Engineer: The target is a YqcC-like domain-containing protein from Vibrio, possibly just one domain of it: MPTQHQVSALLAQLETQMSALQLWQASSPSQAALSSEQPFAIDTLEPNEWLQWIFIVRINALIEQKQPLPTGFEILPYFEQVGKNQPEMETLLQTISQLDKAFTPC

The starting binder is a 120-residue nanobody: QVQLVESGGGLVQPGGSLRLSCAASGFTLSDFRSSWVRQAPGEGFEWVSSISTDGSTSDGDSAKGRFTTSRDDAKNTLYLQMSNLQPEDTGVYYCATLTEEDPHFKIYSWGQGTQVTVSS

Computed backbone of the complex, before any changes:
């Protein structure tokens, strides 16, 4: 089981990588967009917006509140399809792969 | 382990029909909202339809009138019945299940997809 420190480090790495690709945003999407009921908010958010404003925000909040982290999910399959023909995404996908492993039950 | 496996894709002529299956293991499918999504070659993902825990469905614009989503609880399997298929329906079809219910954190398990090709 990964520690909250390991996850926090991976999220910080992800932010740095997204910033270098100009995928990190200063302003949040609308509340309506964030409230999508669809998988990965595919009807309202770009993939980087879901990653920043749904996933990273929520996991950091759980860490700050010292709440248990969720397990038994994976996000890499979605992001692999997003980055399929974008070789600049390769390092980002490696970090997402490490996050998926961190959230897999032991 | 939570797992979703799509099947039933194939090659079909325009106007044809096809039924996709999504077999779930490691969890009870009817406890969660499930969705079908698709990706055409070179495109982003498109939401097709969803089914709620109570069995009610909601459909995206492309699915209305042509596709029916259902769930067989005894088999722990989600279905997508497609009719009147057209070439623009070509793509990889995925099922996704919401495995965490939080208004601000919706995580889906995501299958590997099944290919549907509509070609004359």
């Amino acid at each position: 089981m990964p520690t909250q420190h390991q996850v926090s480090a991976l999220l910080a790495q992800l932010e740095t990588q997204m910033s270098a690709l100009q995928l990190w945003q200063a302003s949040s999407p609308s509340q309506a967009a964030l409230s999508s009921e669809q998988p990965f908010a595919i009807d309202t958010l770009e993939p980087n917006e879901w990653l920043q404003w749904i996933f990273i925000v929520r996991i950091n909040a759980l860490i700050e509140q010292k709440q248990p982290l969720p397990t038994g999910f994976e996000i890499l399959p979605y992001f692999e399809q997003v980055g399929k023909n974008q070789p600049e995404m390769e390092t980002l996908l490696q970090t997402i792969s490490q996050l998926d492993k961190a959230f897999t039950p032991c | 382990q939570v797992q979703l496996v799509e099947s039933g894709g194939g090659l079909v002529q325009p106007g044809g029909s096809l039924r996709l299956s999504c077999a779930a293991s490691g969890f009870t499918l009817s406890d969660f909202r499930s969705s079908w999504v698709r990706q055409a070659p070179g495109e982003g993902f498109e939401w097709v339809s969803s089914i709620s825990t109570d069995g009610s469905t909601s459909d995206g614009d492309s699915a209305k009138g042509r596709f029916t989503t259902s769930r067989d609880d005894a088999k722990n399997t989600l279905y997508l019945q497609m009719s009147n298929l057209q070439p623009e329906d070509t793509g990889v079809y995925y099922c996704a299940t919401l495995t965490e219910e939080d208004p601000h954190f919706k995580i889906y398990s995501w299958g590997q997809g099944t290919q549907v090709t509509v070609s004359s």

How does it sit?

Analyst: The structures and outcomes here are all model predictions, and none comes from an experiment. Numbering runs sequentially along each chain, with no antibody scheme.

The binder's S35, A96, Y108 and W110 gather around P39 in a target loop, while framework residues V37 and F45 lean on target I42. In the binder's CDR3 loop, F105 and I107 cover a largely hydrophobic patch that includes target W50, F55, P70 and F73. Binder D102 and K106 form salt bridges with target R58 and E37, respectively.

Engineer: Would F105E with I107Y, both in CDR3, hurt the binder's grip?

Analyst: Yes, predicted binding weakens, and the variant has no reliable placement. Burying a charge and a hydroxyl near target F55 may be costly, though the two effects can't be separated.

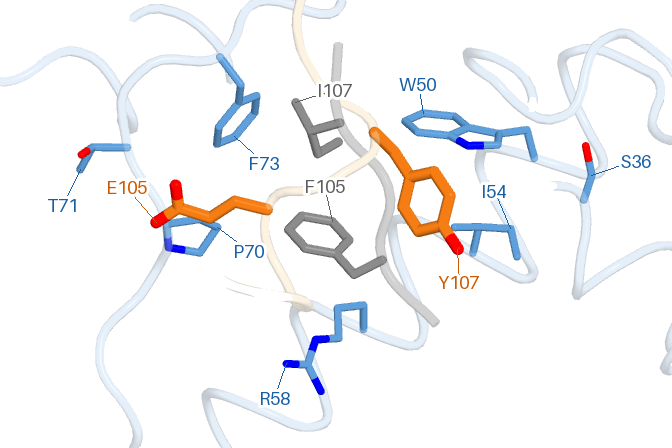
I107Y and F105E near target W50, R58 and F73, with old side chains gray, new ones orange and target residues blue. Dashes in these pictures mark polar contacts in a single prediction; only those that persist from model to model count as bonds in the text.

Engineer: Is S35E in CDR1, with F105Y and Y108R, predicted to improve on the start?

Analyst: No, it is a step backward, with an uncertain pose. Binder S35 and Y108 both rest on target P39, whose nonpolar ring probably makes a poor neighbor for charges.

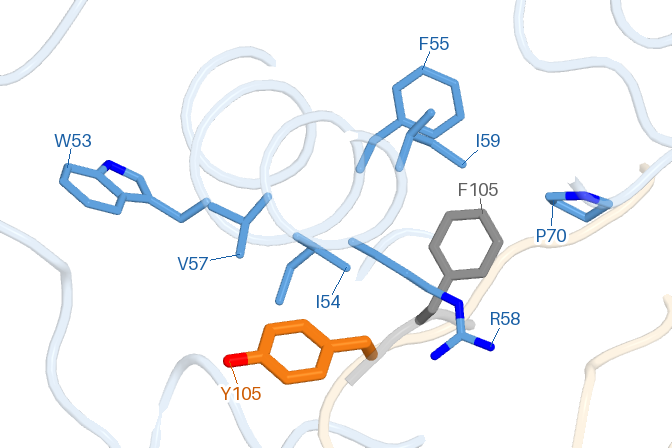
F105Y beside target F55, R58, I59 and P70.

Engineer: Say we put A96Y and D102A into CDR3. Gain, loss or no real change?

Analyst: A predicted loss, with no dependable pose. Tyrosine may crowd target P39 where alanine fits, and D102A removes the charge that pairs with target R58.

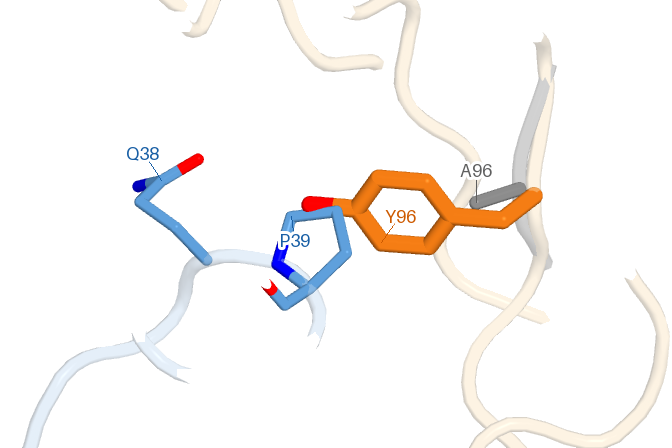
A96Y, laid onto the earlier design's pose, near target Q38 and P39.

Engineer: Would T99P with I107L in CDR3 weaken binding?

Analyst: No, it is expected to hold steady, so neither is kept. Proline meets target F73, which threonine only grazes. Leucine retains target W50, F55 and F73 and adds P70, but binder F105 slips off target F55.

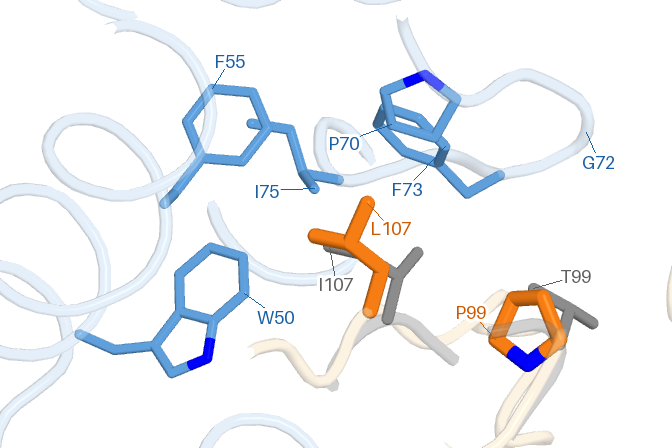
I107L and T99P near target W50, F55, P70 and F73.

Engineer: Do R33H and S35G in CDR1, plus Y108E, make an improvement?

Analyst: No, they are a predicted setback, and the pose is unresolved. Binder R33 only brushes the target. Y108E, however, swaps a ring lying on target P39 for an acid near target E37, which may repel it.

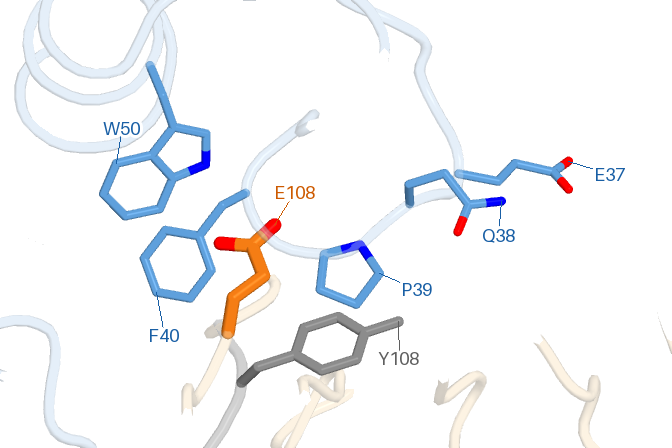
Y108E beside target E37, Q38, P39 and F40.

Engineer: And S35G with Y108R: gain, loss or neither?

Analyst: A large predicted loss, without a trustworthy pose. Glycine drops a side chain touching target P39. Arginine might seem suited to target E37, but tyrosine's hydrogen bond is to that residue's backbone, so opposite charge need not help.

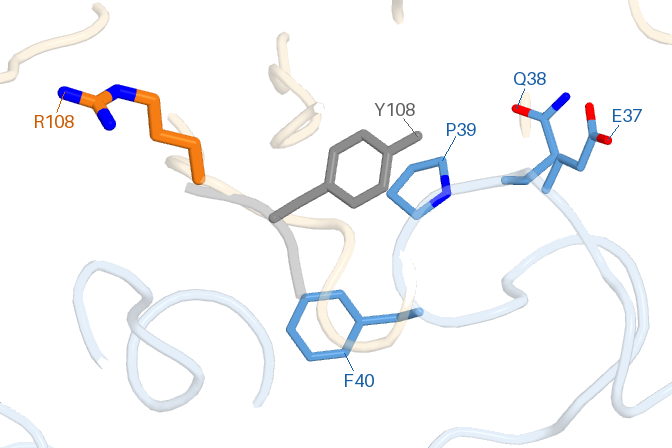
Y108R among target E37, Q38, P39 and F40.

Engineer: Would R33Y with Y108T hurt?

Analyst: Yes, computed binding falls and the placement is unclear. Threonine keeps a hydroxyl but probably lacks tyrosine's reach and flat face against target P39. R33Y may contribute too.

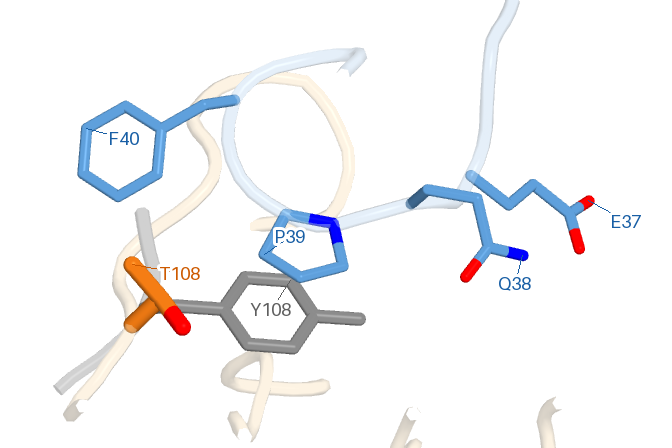
Y108T near target E37, Q38, P39 and F40.

Engineer: Does F32R in CDR1, with P103Q in CDR3, improve on the start?

Analyst: Yes, it is a predicted improvement and becomes the working design. Neither position holds a steady target contact before or after. Neighboring binder H104 gains a hydrogen bond to target Q31 and touches target L34 and S35. Removing proline may free the loop, but the contacts don't settle the cause.

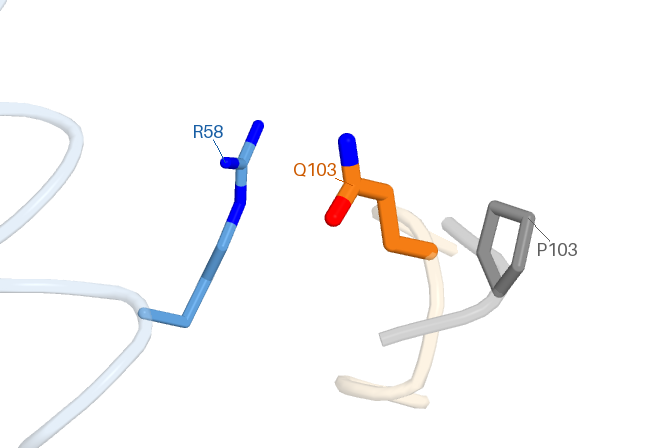
P103Q near target R58.

Engineer: Say we add H104G in CDR3. Gain, loss or no change?

Analyst: A predicted gain, and it is kept. Histidine's contacts all vanish, yet binder E100 reaches target F73 and the backbone of binder D102 hydrogen-bonds to target R58. Glycine's flexibility may let the loop settle better, even though some other contacts are lost.

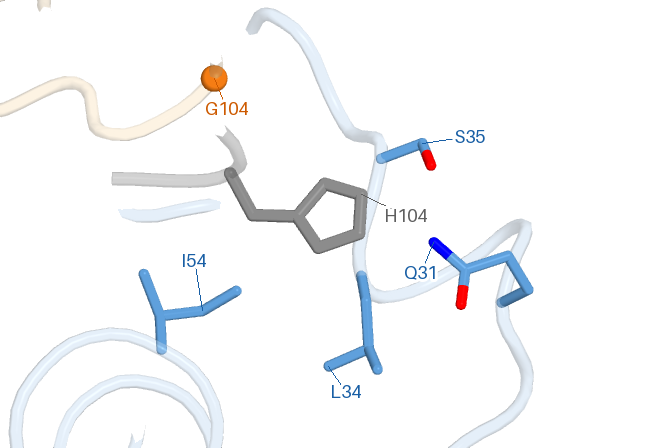
H104G near target Q31, L34, S35 and I54.

Engineer: Would T99A, E100P and F105L, all in CDR3, loosen the grip?

Analyst: Yes, modelled binding weakens, so they are dropped. Leucine keeps target F55 and R58, but positions 99 and 100 both leave target F73, and binder D102 releases target R58. Proline may constrain the loop unfavorably.

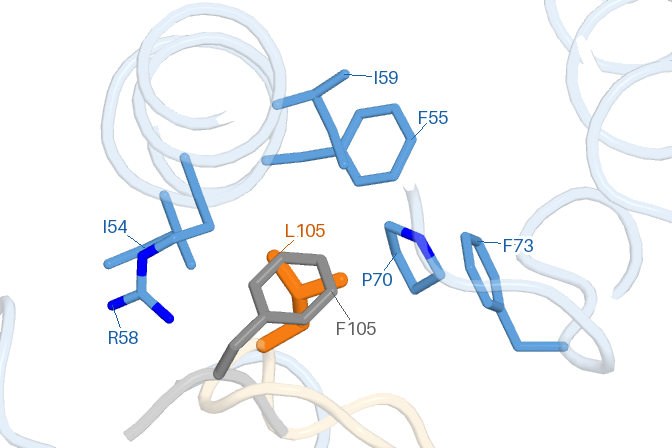
F105L beside target I54, F55 and R58.

Engineer: Is T99A with D102E and F105I better than the working design?

Analyst: Yes, it is predicted to be better, and all three carry forward. Isoleucine keeps target F55 and R58 and adds I54, while binder Q103 reaches target L62. A99 leaves target F73 and E102 makes no steady contact, so the salt bridge to target R58 appears dispensable here. No single mutation can take the credit.

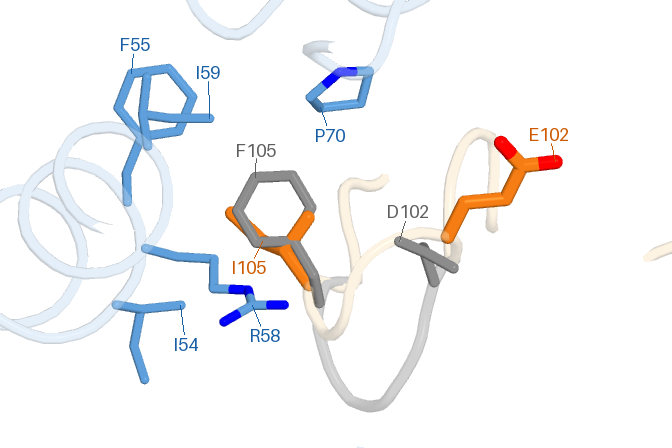
F105I and D102E near target I54, F55 and R58.

Engineer: What about E101T with I107L in CDR3: gain, loss or neither?

Analyst: A predicted gain, and both join the working design. Threonine touches target P70, where glutamate has no steady partner. Leucine also reaches P70, giving up target I75 but retaining W50, F55 and F73. The pose shifts: binder V2 settles on target G72 and F73, and binder R32 hydrogen-bonds to the G72 backbone. I107L also appears in an earlier neutral pair, so its value may depend on context.

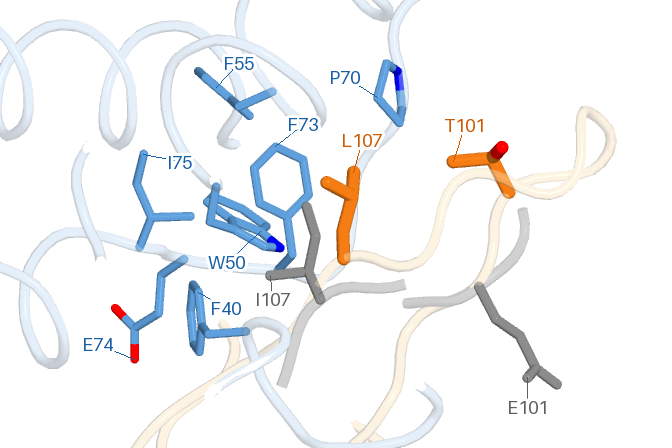
I107L and E101T near target W50, F55, P70 and F73.

Engineer: Would Y108M alone hurt?

Analyst: Yes, predicted binding drops sharply, and tyrosine stays. Methionine still covers target P39 and F40 and adds W50, but the hydrogen bonds to the backbones of target Q38 and E74 disappear. Binder V2 and R32 lose their hold too. Hydrophobic bulk alone seems insufficient here.

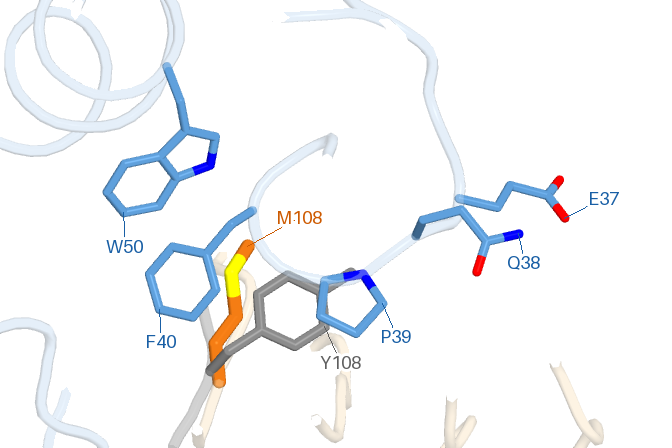
Y108M beside target Q38, P39, F40 and W50.

Engineer: Is L107F with S109R in CDR3 an improvement?

Analyst: No, it is a large predicted step backward. Phenylalanine touches target G72 and F73 but abandons W50, F55 and P70, suggesting that the ring fits the pocket poorly. Arginine hydrogen-bonds to the target G72 backbone, which serine only skims, while binder R32 loses its bond there.

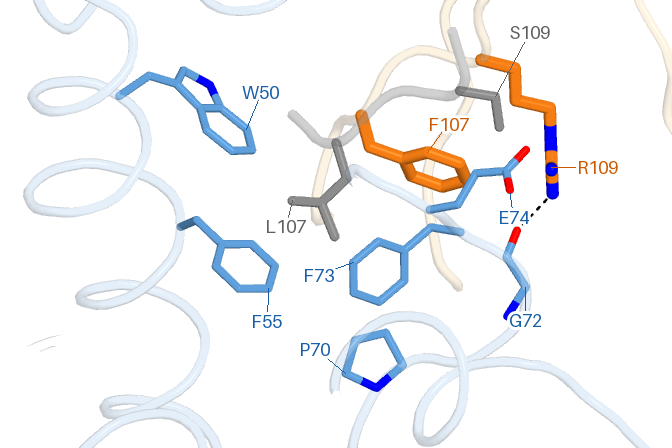
L107F and S109R near target W50, F55, G72 and F73.

Engineer: Say we try S35T and T101V. Gain, loss or no change?

Analyst: A heavy predicted loss. Threonine at 35 still meets target P39, but valine at 101 leaves target P70, and binder V2 and R32 disengage. The contacts don't reveal why such modest swaps cost so much.

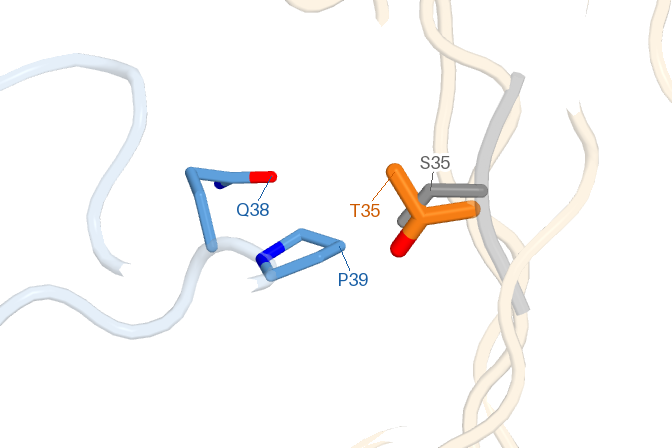
S35T beside target Q38 and P39.

Engineer: Would Y108D weaken the grip?

Analyst: Yes, severely in the prediction. Aspartate hydrogen-bonds to the target F40 backbone and touches target F40 and W50, but gives up P39 and tyrosine's hydrogen bonds. Binder T101, Q103 and L107 also shed contacts. Like methionine, it seems unable to supply both a broad ring and a far-reaching hydroxyl.

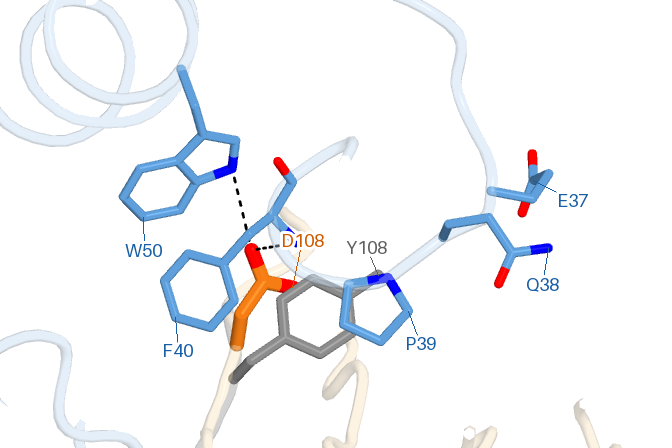
Y108D near target Q38, P39, F40 and W50.

Engineer: Does A96G with L107I beat the working design?

Analyst: No, it is predicted to be far worse. Glycine loses target P39, and isoleucine retains only target F73. The pose shifts, and binder V2 and R32 let go. Isoleucine fills this pocket in earlier designs, so the missing alanine methyl or the changed surroundings may matter.

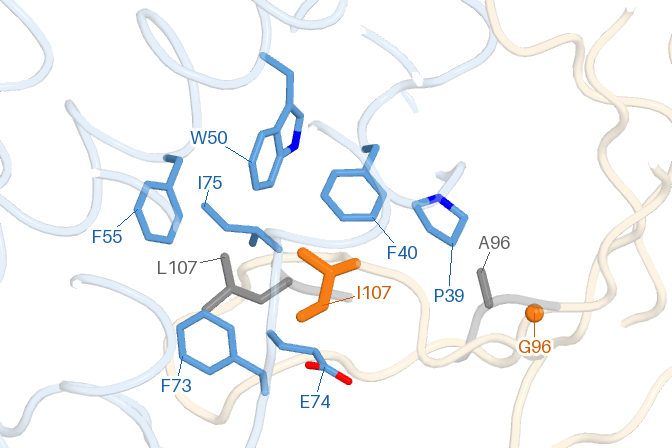
L107I and A96G near target P39, W50, F55 and F73.

Engineer: And I105D with L107M: gain, loss or neither?

Analyst: A large predicted loss. Aspartate gains a salt bridge to target R58 but leaves L62, which isoleucine touches in the working design. Methionine keeps target F55, P70 and F73 but misses W50. The charge pair apparently cannot repay the lost hydrophobic contact.

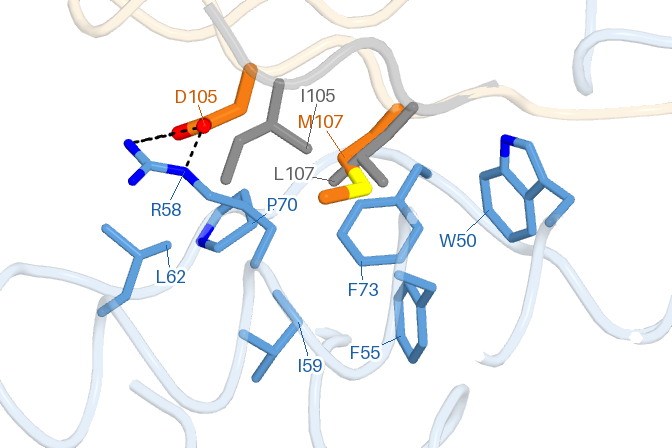
L107M and I105D near target W50, F55, R58 and L62.

Engineer: Would A99V with S109T in CDR3 hurt?

Analyst: No, predicted binding improves, and both are kept. Threonine rests on target F73, which serine only grazes, plausibly through its extra methyl. Valine, like alanine, merely skims that target loop. Binder Q1 also gains a hydrogen bond to target E74.

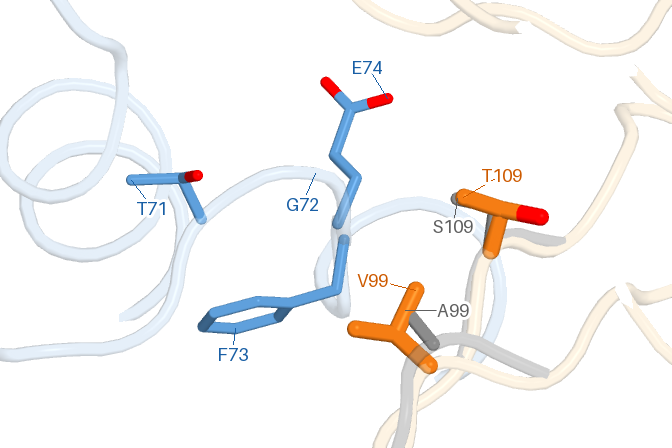
S109T and A99V near target T71, G72, F73 and E74.

Engineer: Which design comes out best overall?

Analyst: That one, with a confident modelled interface and predicted binding far better than the start. It carries F32R, T99V, E101T, D102E, P103Q, H104G, F105I, I107L and S109T.

Its sequence is: QVQLVESGGGLVQPGGSLRLSCAASGFTLSDRRSSWVRQAPGEGFEWVSSISTDGSTSDGDSAKGRFTTSRDDAKNTLYLQMSNLQPEDTGVYYCATLVETEQGIKLYTWGQGTQVTVSS

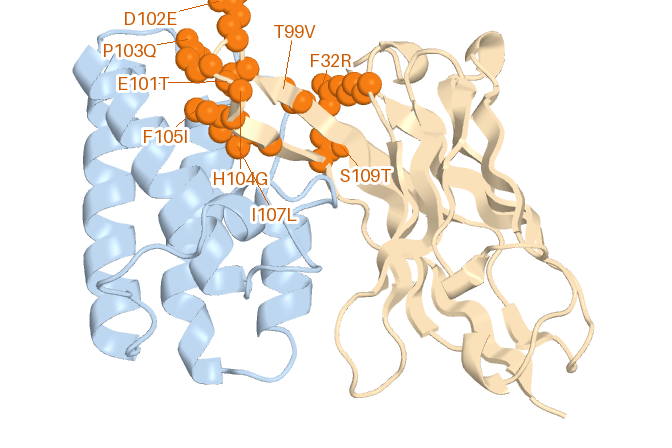
The whole final complex, with the target pale blue, the binder pale orange and side chains that differ from the start as orange spheres.

Engineer: So what does this target want from a binder?

Analyst: The predictions favor coverage of two regions. Around target P39 and F40, the clearest preference is binder Y108, with its ring and hydrogen bonds. Small S35 and A96 sit alongside, and framework V37, F45 and W110 extend the nonpolar cover to target I42 and Y78.

Across the hydrophobic patch, they favor branched aliphatic side chains: binder L107 against target W50, F55, P70 and F73, and I105 against target R58 and L62. Binder T101, T109, V2 and R32 secure the target loop from P70 to F73, with glycine at binder 104 probably helping CDR3 fit.

They disfavor replacing Y108. Variants with an acid at 105, an aromatic ring at 107, or glycine at 35 or 96 also fare worse, though always alongside other mutations. A new salt bridge or hydrogen bond is a poor trade in these predictions when the hydrophobic fit is lost.